Tuning a nanobody against an SMI1/KNR4 family protein

The starting design was a 122-residue nanobody that sat across the strands and neighbouring loops of its target, an SMI1/KNR4 family protein. All structures here were computed, and every change in binding is a prediction rather than a measurement.

Target: MPGAMTSSAPQLPPDDLSEFEHGLAALPGGYMEGHFQDQPWGVTIKRSADGKRIWLYGEELGGTDVVSFNLYVLSGASLTLKPCEMSSSKVVDFVLGFRLAPTLRPA

Starting nanobody: EVQLLESGGGEVQPGGSLRLSCAASGFDFKSSGMSWYRQAPGKQREWVSVILKRGPTSYAESVKGRFTISRDNAKNTLYLQMSSLRAEDTAVYYCTSYVKLGPGSSRTIRYWGQGTLVTVKP

Residues are numbered sequentially along each chain, not by an antibody scheme. The nanobody's second binding loop, CDR2, supplied much of the interface: Val50, Leu52, Pro56 and Ser58 covered the target's Tyr31 and Tyr57, while Lys53 formed a salt bridge with target Glu59. In CDR3, Tyr98 rested on target Pro40 and Leu61, and Arg110 paired with target Glu33. Each trial mutated the current lead, the best nanobody so far.

Trial 1 changed Gly33 to His in CDR1 and Ser58 to Ala in CDR2, and the predicted effect was negative. The histidine reached target Leu61 and the alanine stayed against target Tyr31, but the binder's Arg54 moved off target Tyr57. Either mutation could have been responsible.

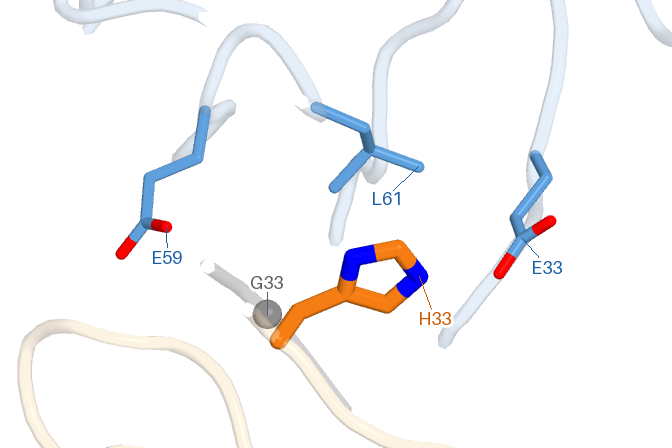
Gly33 to His and Ser58 to Ala, with old side chains in gray, new ones in orange, and target Glu33, Glu59 and Leu61 in blue. These views use one predicted model apiece and draw its polar contacts as dashes; the description keeps to bonds found in a majority of the models.

Trial 2 paired Leu52 to Phe with Arg54 to Ser, for a neutral predicted effect. The ring kept leucine's partners and added target Gly42. Serine hydrogen-bonded to target Tyr57 but gave up arginine's contacts with target Glu59 and Val66, so gains and losses may have cancelled.

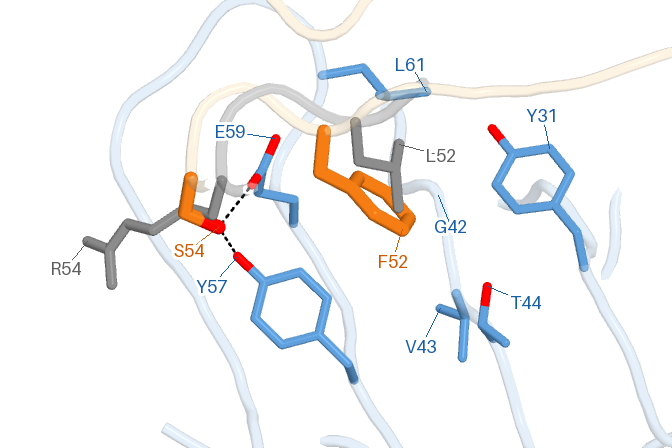
Leu52 to Phe and Arg54 to Ser near target Tyr31, Gly42, Tyr57 and Glu59.

In trial 3, Lys53 to Arg left predicted binding about the same. Arginine preserved the salt bridge to target Glu59 and added hydrogen bonds to the target backbone at Thr64 and Asp65. The extra bonds brought no clear benefit, suggesting that either positive side chain suited this acidic spot.

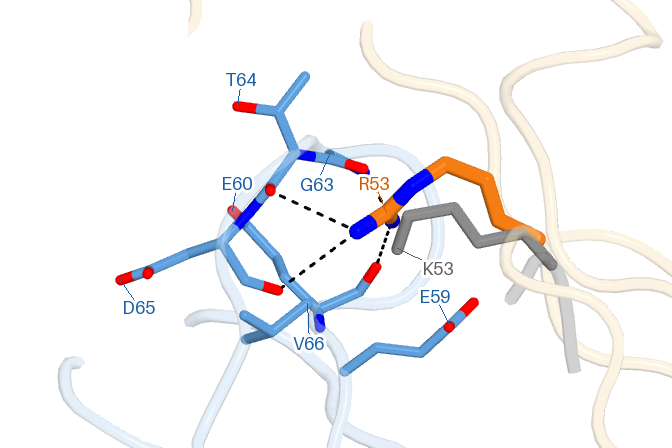
Lys53 to Arg beside target Glu59, Glu60, Thr64 and Asp65.

Trial 4, Gly33 to Ile, had a strongly negative predicted effect. Glycine had only grazed target Glu59 and Leu61, and the mutant could not be placed reliably on the target. A side chain that branches next to the backbone may have fitted poorly, though there were no contacts to check this against.

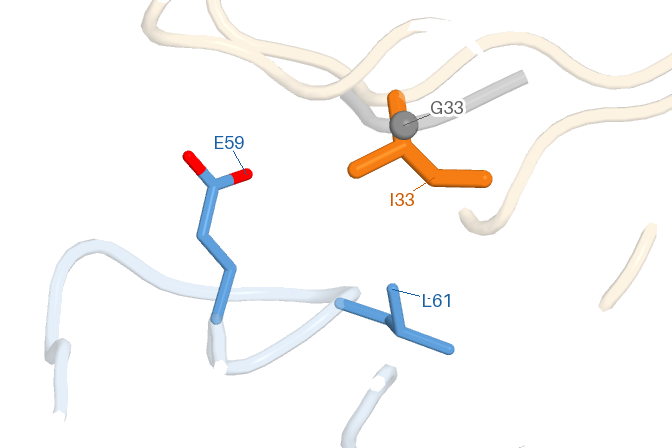
Gly33 to Ile with target Glu59 and Leu61.

Val50 to Leu and Pro56 to Val came together in trial 5, where the predicted effect was strongly negative. The original residues had lain against target Tyr31 and Tyr57 respectively, and no dependable binding arrangement emerged without them. Extra bulk at position 50 or the loss of proline's rigidity could have disturbed CDR2.

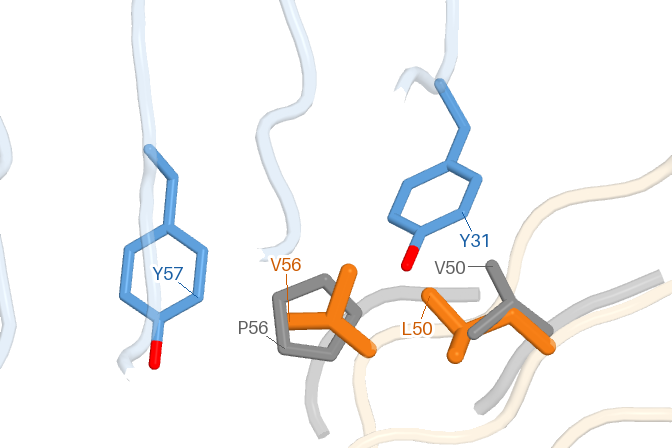
Val50 to Leu and Pro56 to Val with target Tyr31 and Tyr57.

Trial 6 changed Arg110 to Glu in CDR3. The predicted effect was negative. The salt bridge to target Glu33 disappeared and glutamate found no lasting partner, consistent with an acidic neighbour favoring a positive charge.

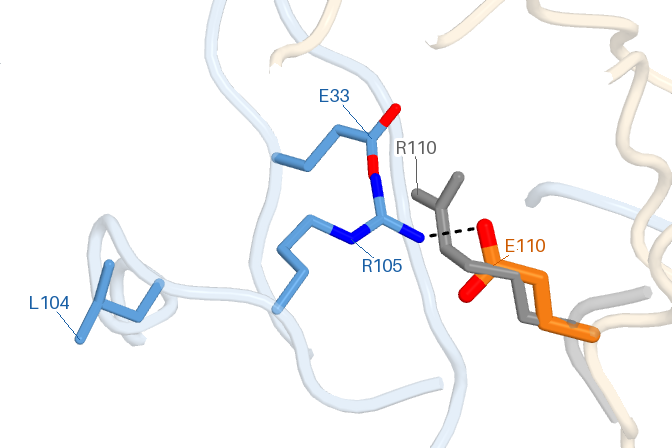
Arg110 to Glu near target Glu33, Leu104 and Arg105.

For Tyr98 to Thr, in trial 7, the predicted effect was neutral. The smaller residue let go of target Pro40 but still touched target Leu61, so the aromatic ring appeared dispensable.

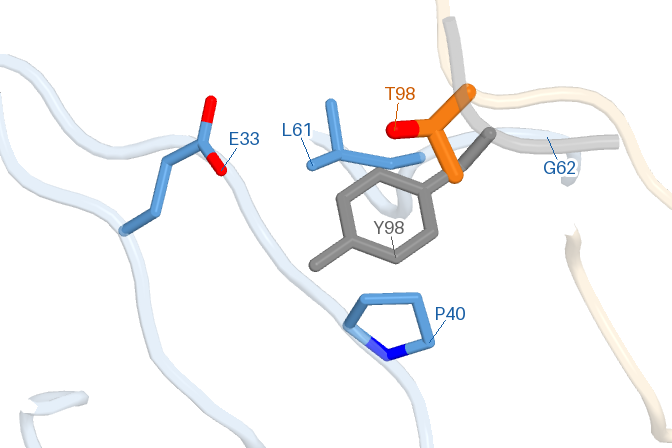
Tyr98 to Thr beside target Pro40 and Leu61.

Trial 8 made the single mutation Val50 to Phe, with a strongly negative predicted effect. Valine had sat against target Tyr31, whereas the mutant gave no trustworthy model of the complex. The space there was probably too tight for a ring.

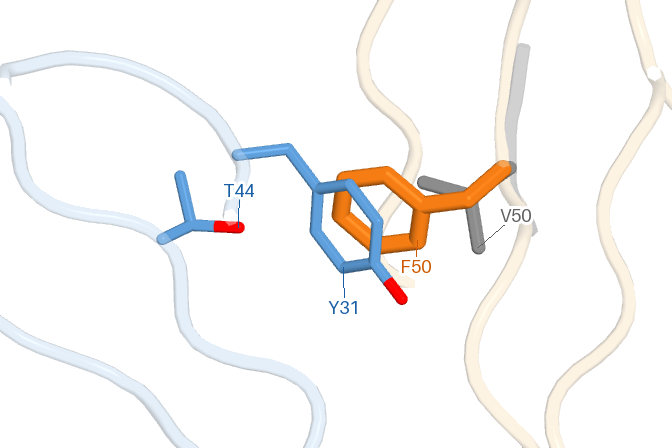
Val50 to Phe with target Tyr31 and Thr44.

Changing Arg54 to Leu in trial 9 made no appreciable difference to predicted binding. Leucine still leaned on target Tyr57, although the contact with target Val66 and the backbone hydrogen bond to target Glu59 were lost. This CDR2 position did not seem to need a charge.

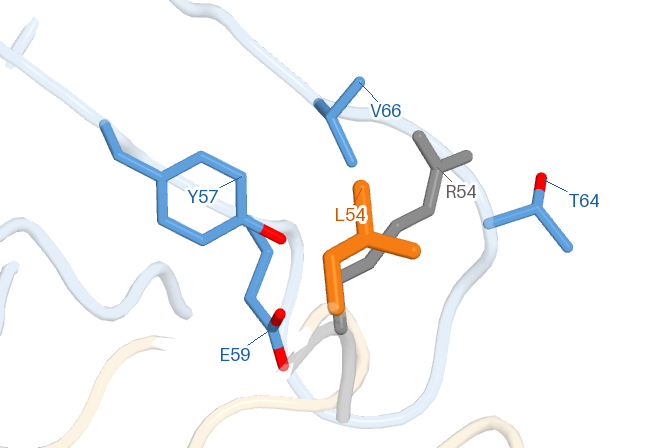
Arg54 to Leu near target Tyr57, Glu59 and Val66.

Trial 10 combined Tyr98 to Phe with Arg110 to Tyr, and the predicted effect was negative. Phenylalanine retained target Pro40 and Leu61, and both new rings reached the target loop around Arg105. However, the salt bridge to target Glu33 was gone, a plausible cause given trial 6.

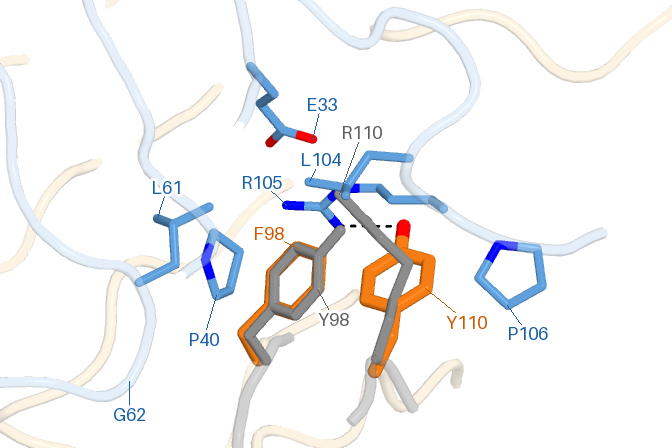
Tyr98 to Phe and Arg110 to Tyr among target Glu33, Pro40, Leu61 and Arg105.

With Leu52 to Lys in trial 11, the predicted effect was strongly negative. Leucine had nestled among target Tyr31, Tyr57 and Glu59, and the mutant had no convincing docked position. Despite the nearby glutamate, burying a charge between two aromatic rings was probably too costly.

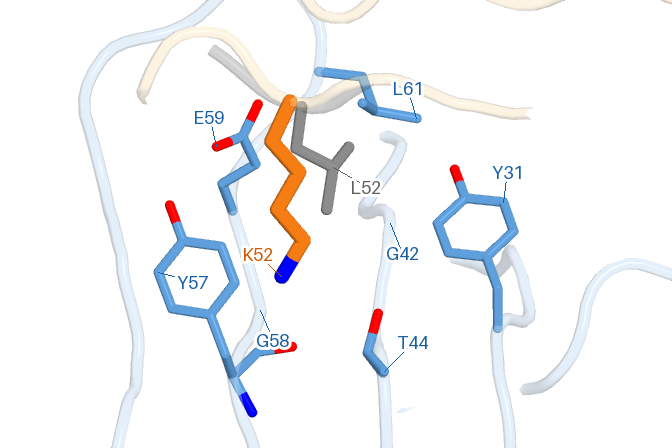
Leu52 to Lys, laid onto the earlier design's pose, with target Tyr31, Tyr57 and Glu59.

Trial 12 changed Ser58 to Asp and had a positive predicted effect. Serine had simply touched target Tyr31. Aspartate kept that contact, reached target Gly30, and hydrogen-bonded to the target's Thr44 and Tyr31 backbone. A carboxylate is a good hydrogen-bond acceptor, and it likely anchored this end of CDR2. This variant replaced the starting design as the current lead.

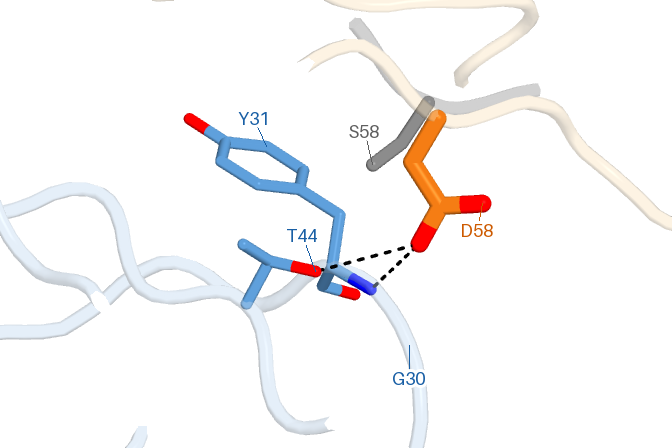
Ser58 to Asp beside target Gly30, Tyr31 and Thr44.

In trial 13, Gly33 to Trp and Tyr98 to Leu together had a neutral predicted effect. Tryptophan spread over target Glu33, Trp41, Gly42 and Leu61 and hydrogen-bonded to target Glu59, while leucine held only target Leu61. The nanobody shifted and its Asp58 lost hold of target Tyr31, perhaps offsetting the gains. A large residue could therefore fit at position 33, at least in this pairing.

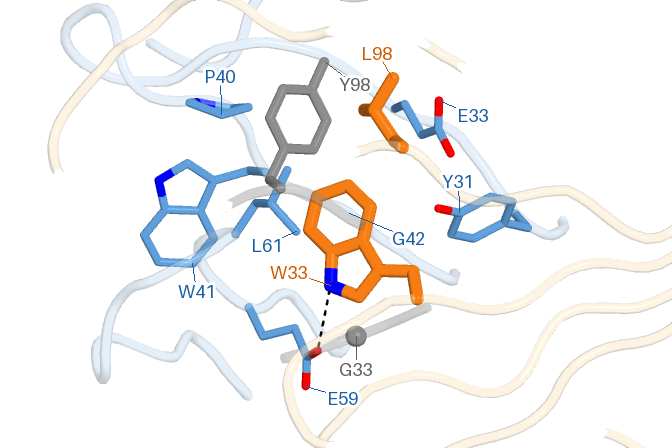
Gly33 to Trp and Tyr98 to Leu among target Glu33, Trp41, Glu59 and Leu61.

Trial 14 introduced Lys53 to Asp and Ser106 to Thr. Its predicted effect was negative. Aspartate kept the backbone hydrogen bond to target Glu59 but put a like charge beside it, and lysine's bonds to the target backbone at Glu60 and Gly63 vanished. Repulsion was a likely cause, although position 106 in CDR3 also lost its hydrogen bond to target Gln39.

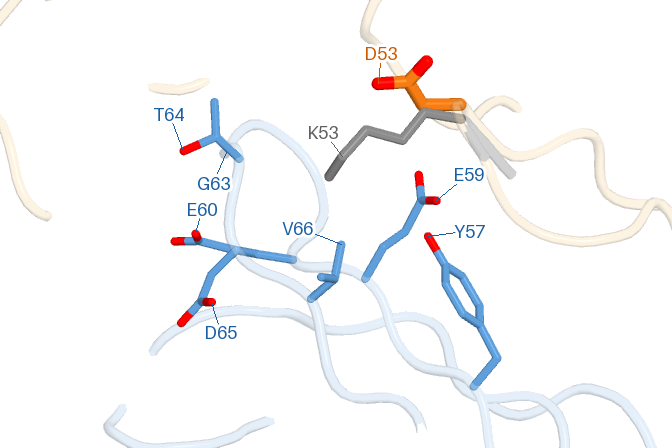
Lys53 to Asp near target Glu59, Glu60 and Gly63.

Leu52 to Asn, in trial 15, produced a negative predicted effect. Asparagine stayed against target Tyr57 and Glu59 but no longer met target Tyr31. Since it is close to leucine in size, the result suggested a preference for a hydrophobic side chain.

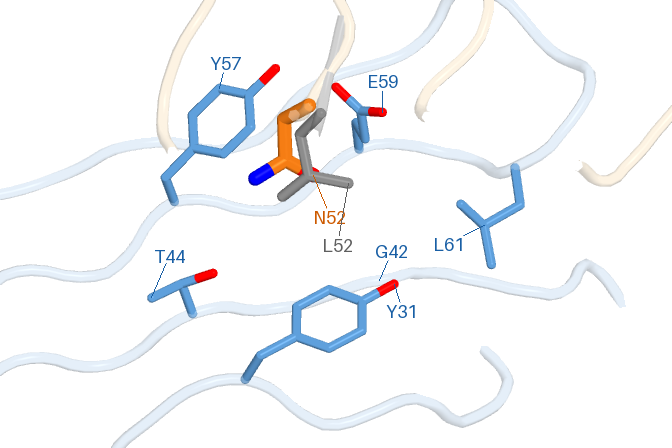
Leu52 to Asn with target Tyr31, Tyr57 and Glu59.

Trial 16 joined Leu52 to Phe with Lys53 to Arg, and the predicted effect was positive. Phenylalanine kept leucine's partners and extended across target Gly42, Val43 and Thr44, apparently covering the strands more fully. Arginine traded hydrogen bonds to the target backbone at Glu60 and Gly63 for one at Thr64. Both mutations had appeared in neutral trials, so the gain may have depended on their pairing, on Asp58 or on retaining Arg54. Both entered the current lead.

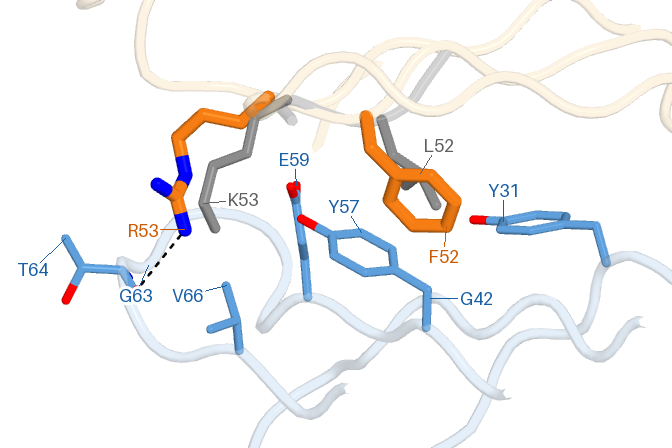
Leu52 to Phe and Lys53 to Arg among target Tyr31, Gly42, Tyr57, Glu59 and Thr64.

For Gly33 to Ala with Thr108 to Pro, in trial 17, the predicted effect was positive. Alanine only brushed target Glu59 and Leu61, and proline rested on target Pro40 as threonine had. These contacts did little to explain the gain. Both mutations restrict the backbone and may have steadied their loops, and both were carried forward.

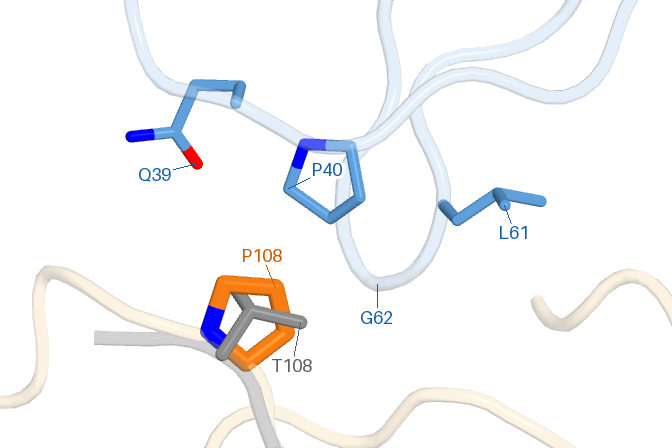
Thr108 to Pro beside target Gln39, Pro40 and Leu61.

Trial 18 changed Val50 to Phe and Pro56 to Tyr, with a strongly negative predicted effect. Phenylalanine touched target Tyr31 and Leu61, tyrosine kept proline's contacts with target Trp55 and Tyr57, and the binder's Asp58 lost its packing against target Thr44. Such modest changes did not explain so large a drop, but Phe50 alone had been damaging in trial 8.

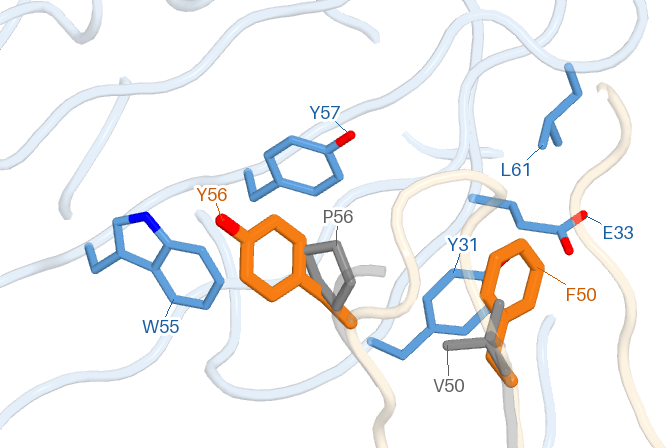
Pro56 to Tyr and Val50 to Phe near target Tyr31, Trp55, Tyr57 and Leu61.

In trial 19, Asp58 to Lys came with Ser106 to Met, and the predicted effect was strongly negative. Lysine lost aspartate's hydrogen bonds to target Tyr31 and Thr44 and brought a positive charge near target Lys46, and the nanobody shifted. Methionine preserved the backbone bond to target Gln39, making the charge reversal the likelier cause.

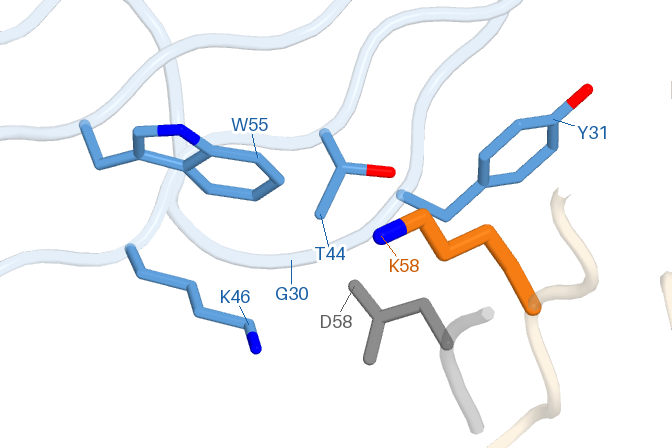
Asp58 to Lys beside target Tyr31, Thr44 and Lys46.

The best design overall came from trial 17 and carried Gly33 to Ala, Leu52 to Phe, Lys53 to Arg, Ser58 to Asp and Thr108 to Pro. Its predicted binding was far better than the starting design's, and its interface was modelled with confidence.

Final nanobody: EVQLLESGGGEVQPGGSLRLSCAASGFDFKSSAMSWYRQAPGKQREWVSVIFRRGPTDYAESVKGRFTISRDNAKNTLYLQMSSLRAEDTAVYYCTSYVKLGPGSSRPIRYWGQGTLVTVKP

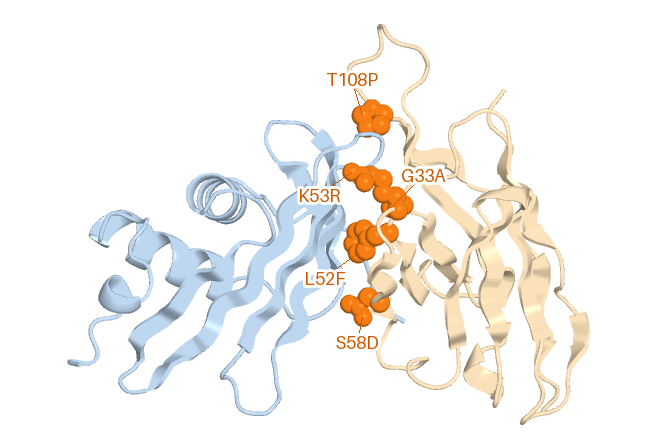
The whole final complex, with the target in pale blue, the nanobody in pale orange and side chains that differ from the start as orange spheres.

Against this target, the predictions favored an interface built around CDR2. That meant compact Val50 against target Tyr31, a hydrophobic Phe or Leu at 52 between target Tyr31 and Tyr57, Arg or Lys at 53 near target Glu59, and Asp58 hydrogen-bonding to target Tyr31 and Thr44. Elsewhere they favored Arg110 opposite target Glu33, and Ala33 with Pro108 as a pair. The framework's Trp47, never varied, added contacts with the target's C-terminal tail, while binder positions 54 and 98 tolerated smaller residues.

The predictions argued against larger residues at binder position 50, polar or charged ones at 52, isoleucine at 33 and giving up Arg110. Acid at 53, lysine at 58 and replacements for Pro56 also looked best avoided, though each was tried only alongside another mutation.